The target is a CsbD-like domain-containing protein from Actinomycetes, possibly a single domain of it. Its site is a helical stretch where small and hydrophobic side chains lie among charged ones, especially lysines.

Target sequence: MSGIDDLKNTAEGLAGGAKESIGNATGDESLANEGRADQVKSEAKGKISELKDKATDKANEVLGNLKKD

Starting binder sequence: HFEDDRQLMDFVELLDKLDDVIDDHTPRNIRRLRRAAKKIKDRRLRRRLMRLVRRLAKAPDKSPAWVEIIQALIATVTELSKKLSRAARRFKNQ

Folding the sequences together gives this model.
């Protein structure tokens, strides 16, 4: 994930929290739902990046053992 | 060991397609996610992924249903990651 994509994802998560709070305070259910979804999107994309890194590291570890022999 | 490499690469592809669907909730991206899910060898987790993707295809983008399904998909791929890590460790110990 590039640095620009990281900044964008973080900003979307922060904006989502604000949208949810404003929506809840004003009774705007659509805005609150959008805010919640933006937060979940940010969290999910972070978790996906973490899992991809772990899977890639494990694959390289397996291949590295084979290559050293 | 080729099978372990294949399963890890299929898993990475699954994660890529999930990332795409989260960014852009389209029938095309959902179809690609479904295809990636079909490659998963673990029958129980594959079946769960397929059900969740089917539900995602019917959920409006950013709706409460979308939220629940995305969270369930993340939990499922997290569990799959743990299973693949255990399988790779056992192979290494032969």
């Amino acid at each position: 994930m590039s640095g620009i994509d990281d900044l964008k994802n973080t900003a979307e998560g922060l904006a989502g929290g604000a949208k949810e709070s404003i929506g809840n305070a004003t009774g705007d259910e659509s805005l609150a739902n959008e805010g919640r979804a933006d937060q979940v999107k940010s969290e999910a994309k972070g978790k996906i990046s973490e899992l991809k890194d772990k899977a890639t590291d494990k694959a390289n570890e397996v291949l590295g053992n084979l290559k050293k022999d | 060991h080729f099978e372990d490499d294949r399963q890890l690469m299929d898993f990475v592809e699954l994660l890529d397609k999930l990332d795409d669907v989260i960014d852009d909730h389209t029938p095309r991206n959902i179809r690609r996610l479904r295809r990636a899910a079909k490659k998963i060898k673990d029958r129980r987790l594959r079946r769960r992924l397929m059900r969740l993707v089917r539900r995602l295809a019917k959920a409006p983008d950013k709706s409460p249903a979308w939220v629940e399904i995305i969270q369930a998909l993340i939990a499922t791929v997290t569990e799959l990651s743990k299973k693949l890590s255990r399988a790779a460790r056992r192979f290494k110990n032969q």

The binder, a 94-residue minibinder, faces target residues N33 to L66 mainly with helices 1 and 4. Each mutant is made from the best design so far and compared with it. All structures and binding effects are computed, and none has been checked by experiment.

## Mutant 1

What happens when D23N + K62T removes charges from binder helix 1 and a loop?

Result: Predicted affinity is lower. D23 formed salt bridges with target K41 and K45, while K62 paired with target D38 and lay against A37. The mutant cannot be placed reliably, perhaps because neutral side chains forfeit those attractions.

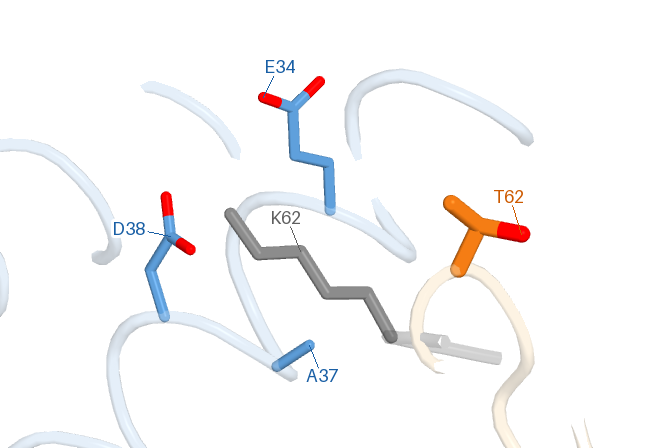
K62T overlaid on the earlier pose near target E34, A37 and D38, with the old side chain gray, the new one orange and target residues blue. In every panel, a dashed line is a polar contact in that particular model; only those that persist from model to model count as bonds in the text.

## Mutant 2

How does L18P + S81N, in helices 1 and 4, fare?

Result: The pair is predicted to impair binding, and no dependable pose emerges. L18 rested on target I48, while S81 only grazed target L51. Proline may disrupt helix 1, though its effect is not isolated.

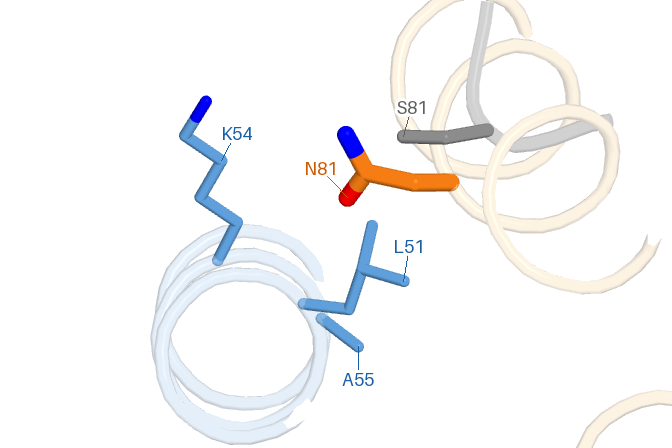
S81N beside target L51, K54 and A55.

## Mutant 3

What do the tyrosines of I22Y + K62Y do in helix 1 and the loop?

Result: The calculation disfavors them and leaves the pose uncertain. I22 fitted against target K41 and K45, where a ring may be too bulky, and Y62 cannot reproduce the salt bridge to target D38.

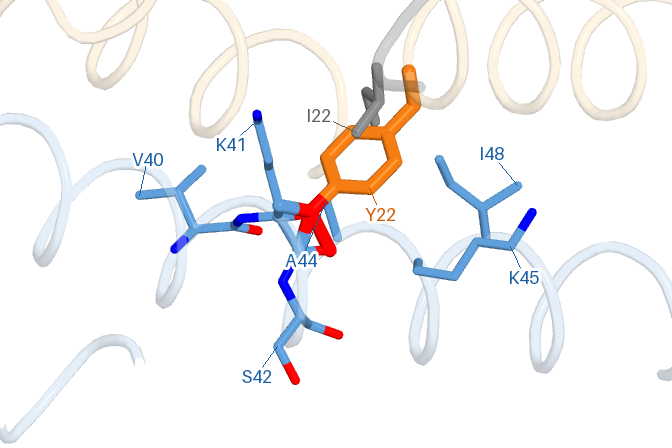
I22Y among target V40, K41, S42, A44, K45 and I48.

## Mutant 4

What follows from H1S + L8Q, at the binder's N-terminus and in helix 1?

Result: Predicted affinity is much higher, and both mutations are carried forward. Previously H1 touched target L66, and L8 touched target K58 and A59. Now S1 has no lasting partner, Q8 just brushes target A55, and binder D23 loses its bridge to target K41. These contacts do not explain the gain.

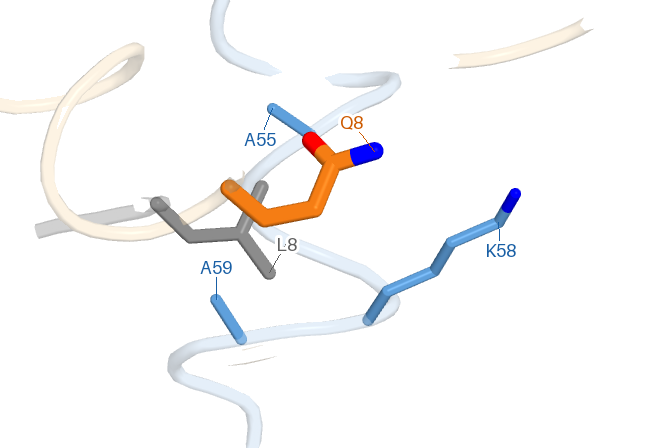
L8Q with target A55, K58 and A59.

## Mutant 5

How does the complex respond to D23L + V67F, in helices 1 and 4?

Result: The mutations are predicted to destabilize it. F67 keeps valine's contacts with target R36, A37 and V40 and adds N33, but L23 gives up the bridge to target K45. Binder D19 gains a bridge to target K52, while binder I22 and Q71 lose contact with target K45 and V40, respectively. The losses seem to outweigh the gains.

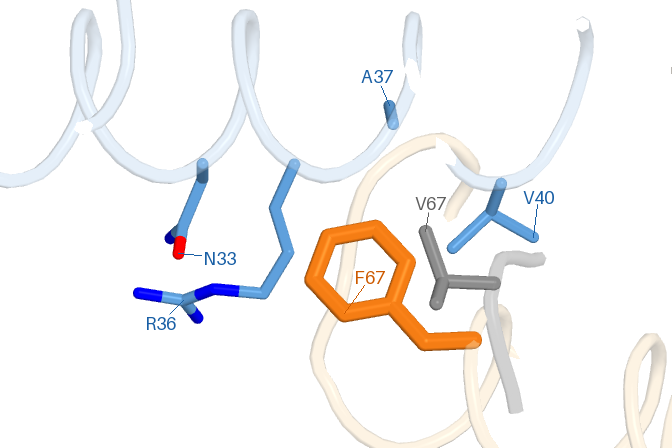
V67F with target N33, R36, A37 and V40.

## Mutant 6

What if I22Q + I74L replaces an isoleucine in each contacting helix?

Result: Predicted affinity is far lower, and the binder shifts. Position 22 leaves target K41 and K45 to lie against K54 and hydrogen-bond with the backbone of L51 and A55, its own backbone bonding to K58. Position 74 moves from target A44, K47 and I48 to L51 and K52. One or both isoleucines may hold the helices in register.

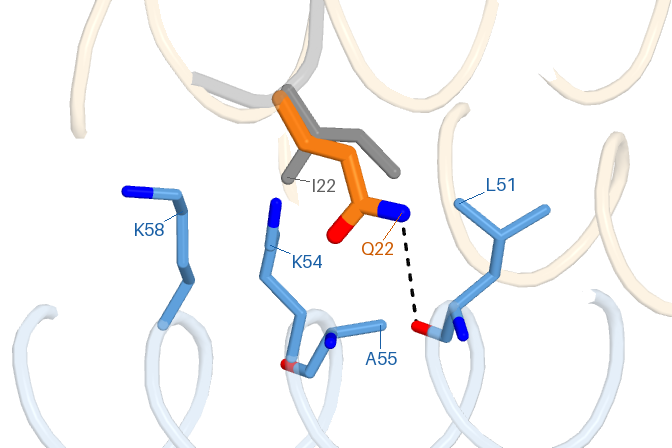
I22Q near target L51, K54, A55 and K58, with the earlier binder overlaid on the mutant's pose.

## Mutant 7

What is the effect of L15W + D23L, both in helix 1?

Result: They are strongly disfavored by the calculation, which finds no trustworthy pose. L15 sat against target L51 and K52, where tryptophan may not fit, and L23 cannot pair with the charge of target K45 as aspartate did.

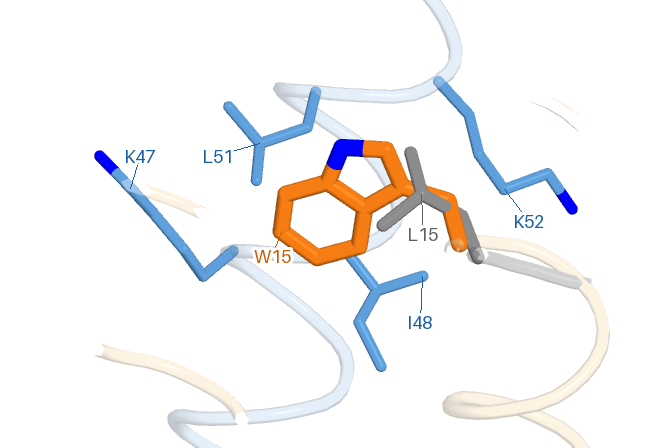
L15W overlaid on the earlier pose near target K47, I48, L51 and K52.

## Mutant 8

How does M9H + D19S, also in helix 1, compare?

Result: It is predicted to impair binding severely, and its placement is unresolved. M9 had no stable target contact, whereas D19 bridged to target K45 and touched I48. Losing the aspartate is therefore the likelier cause, though it is not tested alone.

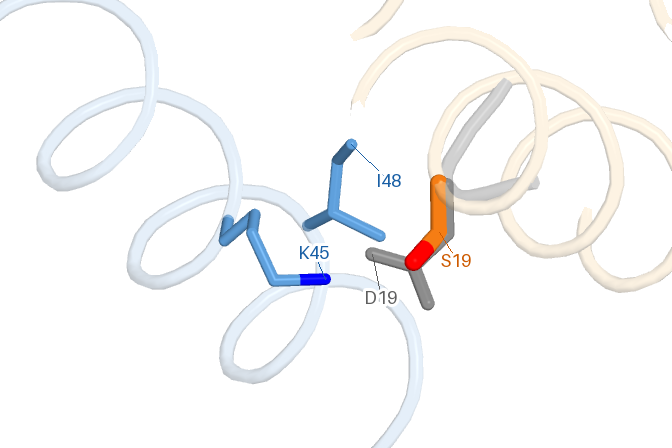
D19S overlaid on the earlier pose beside target K45 and I48.

## Mutant 9

What does V12I + K92M do in helices 1 and 4?

Result: It is predicted to improve binding, and both mutations are kept. V12 only skimmed target A55 and T56, but the larger I12 settles against A55. M92 lightly touches target E61 and N65, where K92 no longer held a steady contact. Better packing at either position could contribute.

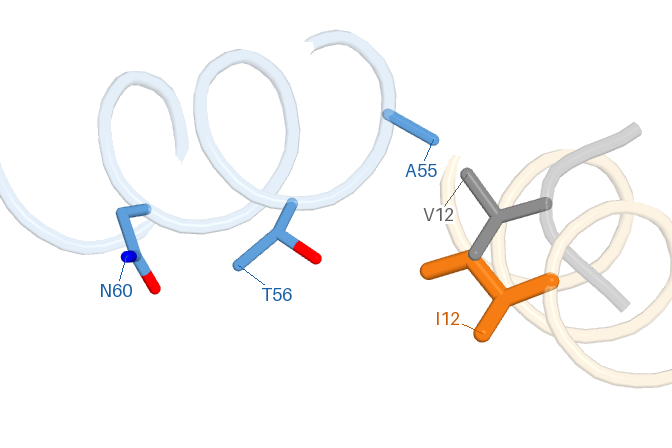
V12I with target A55, T56 and N60.

## Mutant 10

What happens when D4L + D5L swaps acids for leucines early in helix 1?

Result: The swap is predicted to stabilize the complex and joins the best design so far. Position 5 trades a glancing contact with target V62 for packing against A59. Position 4, previously unengaged, grazes target V62, and binder M92 now rests on target E61. Leucines plausibly suit this largely nonpolar patch better than charges do.

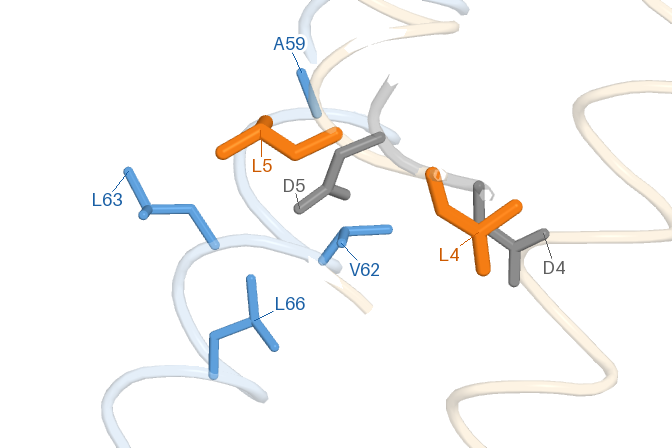
D4L + D5L with target A59, V62, L63 and L66.

## Mutant 11

How does F2W + V53A, in helices 1 and 3, fare?

Result: Predicted affinity is about the same, so neither is kept. W2 extends phenylalanine's contact with target L66 to L63 without evident benefit. Binder position 53 has no regular partner on the target in either form.

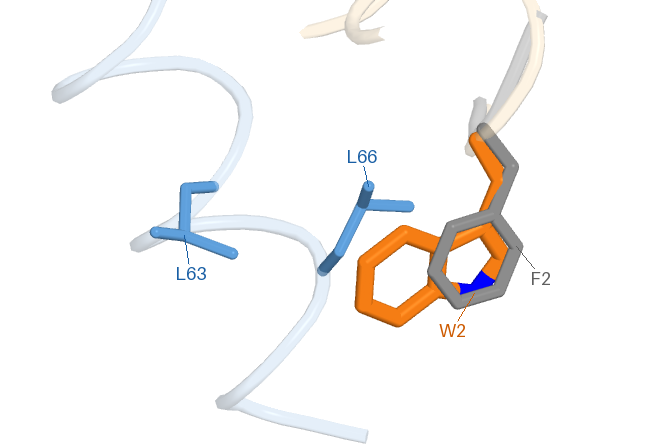
F2W beside target L63 and L66.

## Mutant 12

What comes of the polar exchanges D23H + S85N, in helices 1 and 4?

Result: The calculation shows no clear preference, and the design stays as it is. H23 replaces the salt bridge to target K45 with a hydrogen bond, while N85 hydrogen-bonds to target K58, which serine scarcely reached. The changes may offset each other, or both may be minor.

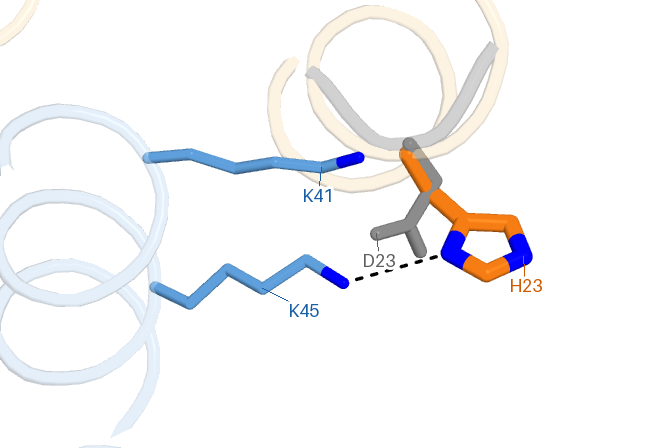
D23H with target K41 and K45.

## Mutant 13

What does F2I + Q71L change in helices 1 and 4?

Result: Predicted binding hardly moves, and the pair is set aside. I2 still meets target L66 and L71 still meets target V40, suggesting that these contacts tolerate different side chains.

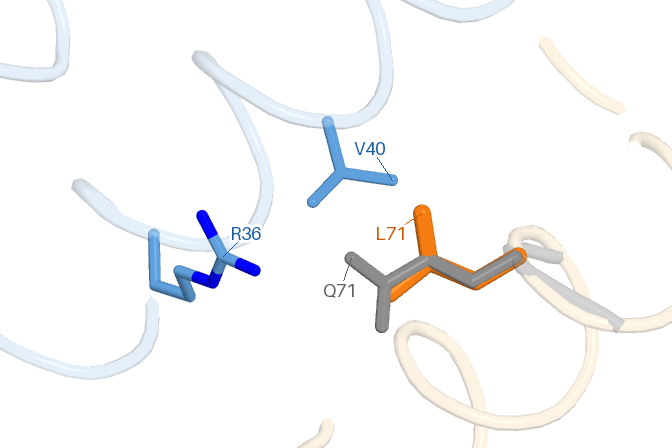
Q71L with target R36 and V40.

## Mutant 14

What if Q8F + L45F puts rings in helices 1 and 3?

Result: Predicted stability is essentially unchanged, and neither is adopted. Q8 by now lies against target A59, and F8 also covers A55 and K58. Binder L4 closes onto target V62, while binder position 45 stays out of the interface. The added packing brings no apparent reward.

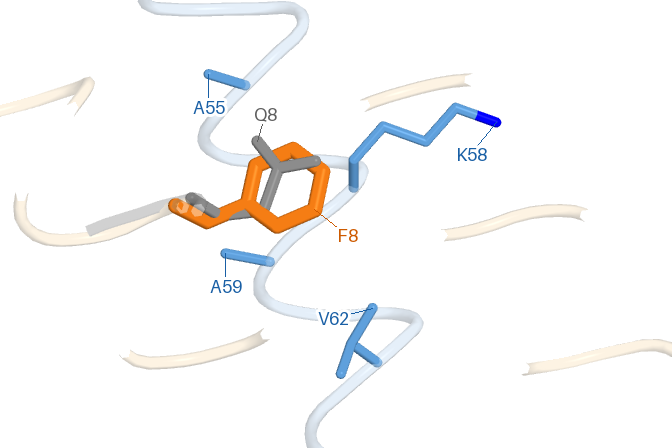
Q8F with target A55, K58, A59 and V62.

## Mutant 15

How does L15R + M92L, in helices 1 and 4, compare?

Result: It is predicted to destabilize the complex greatly. R15 retains target L51 and K52, adds I48 and hydrogen-bonds to the K52 backbone, while L92 preserves contact with target E61 and N65. Binder L4 gains packing against target V62, but binder V77 loses target L51. The probable cost is a positive charge placed among hydrophobic residues and beside a lysine.

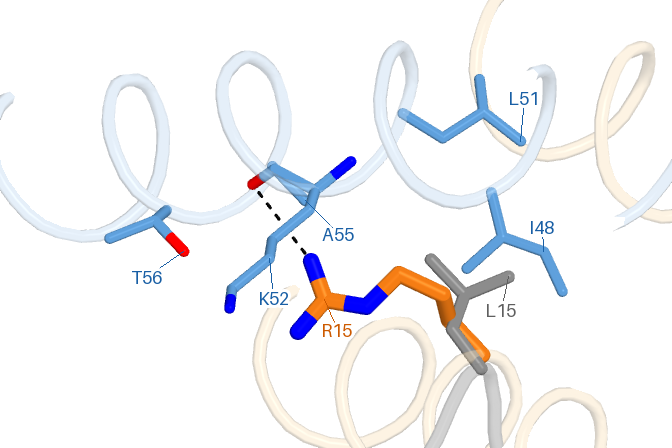
L15R among target I48, L51, K52, A55 and T56.

## Mutant 16

What is the effect of Q8W + I74M, in helices 1 and 4?

Result: Predicted affinity stays level, so the mutations are dropped. W8 spreads from target A59 to A55 and K58, and M74 keeps target A44, K47 and I48. Binder L4 and L5 gain packing against target V62 and L66, possibly balancing what binder V77 and T78 lose at target L51 and K47.

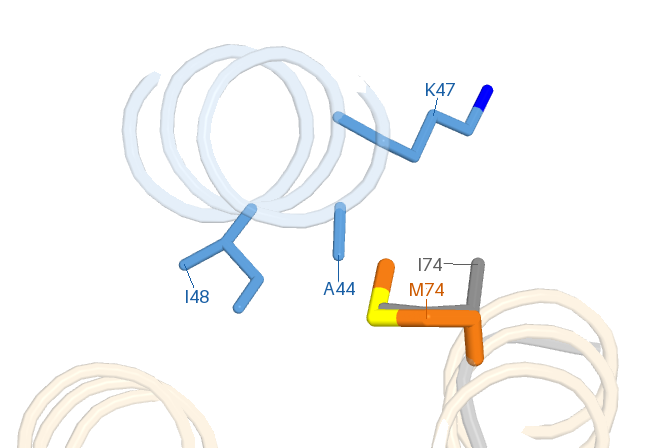
I74M with target A44, K47 and I48.

## Mutant 17

What follows from Q8I + M92A, in the same helices?

Result: The calculation rates it about equal, and it is not retained. I8 adds target A55 and K58 to A59, and binder L4 rests against target V62. A92 loses target E61 and only brushes N65, so methionine's packing may be dispensable or compensated.

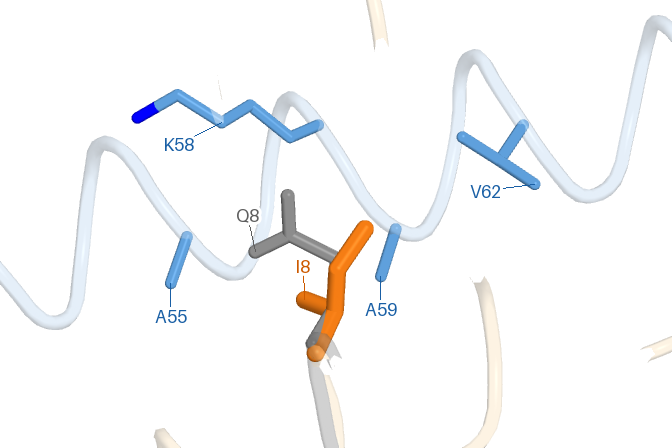
Q8I with target A55, K58, A59 and V62.

## What the target wants

The best design overall is mutant 10, carrying H1S + D4L + D5L + L8Q + V12I + K92M, with predicted affinity far higher than the start's.

Final sequence: SFELLRQQMDFIELLDKLDDVIDDHTPRNIRRLRRAAKKIKDRRLRRRLMRLVRRLAKAPDKSPAWVEIIQALIATVTELSKKLSRAARRFMNQ

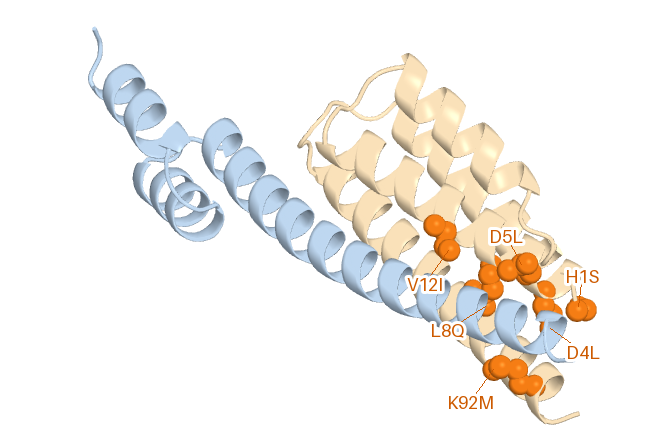
The final complex, with the target pale blue, the binder pale orange and side chains that differ from the start shown as orange spheres.

The predictions favor a hydrophobic binder face edged with complementary charges. Binder F11, I12, L15, L18, I74 and V77 cover the target from A44 to A55, while binder I22, W66, V67 and I70 continue the face toward target R36. Acidic binder D16, D19 and D23 meet target K52 or K45, and binder K62 meets target D38.

Toward the target's C-terminus, the calculation favors leucines at binder positions 4 and 5 as a pair, with binder F2, F91 and M92 supplying further packing. Position 8 accepts glutamine, and mutants with bulkier hydrophobic residues there offer no clear advantage.

Because mutations come in pairs, the cautions are inferences. The predictions argue against arginine or tryptophan at binder position 15, proline at 18, tyrosine or glutamine at 22, leucine at 23, and removing the charge at 19 or 62.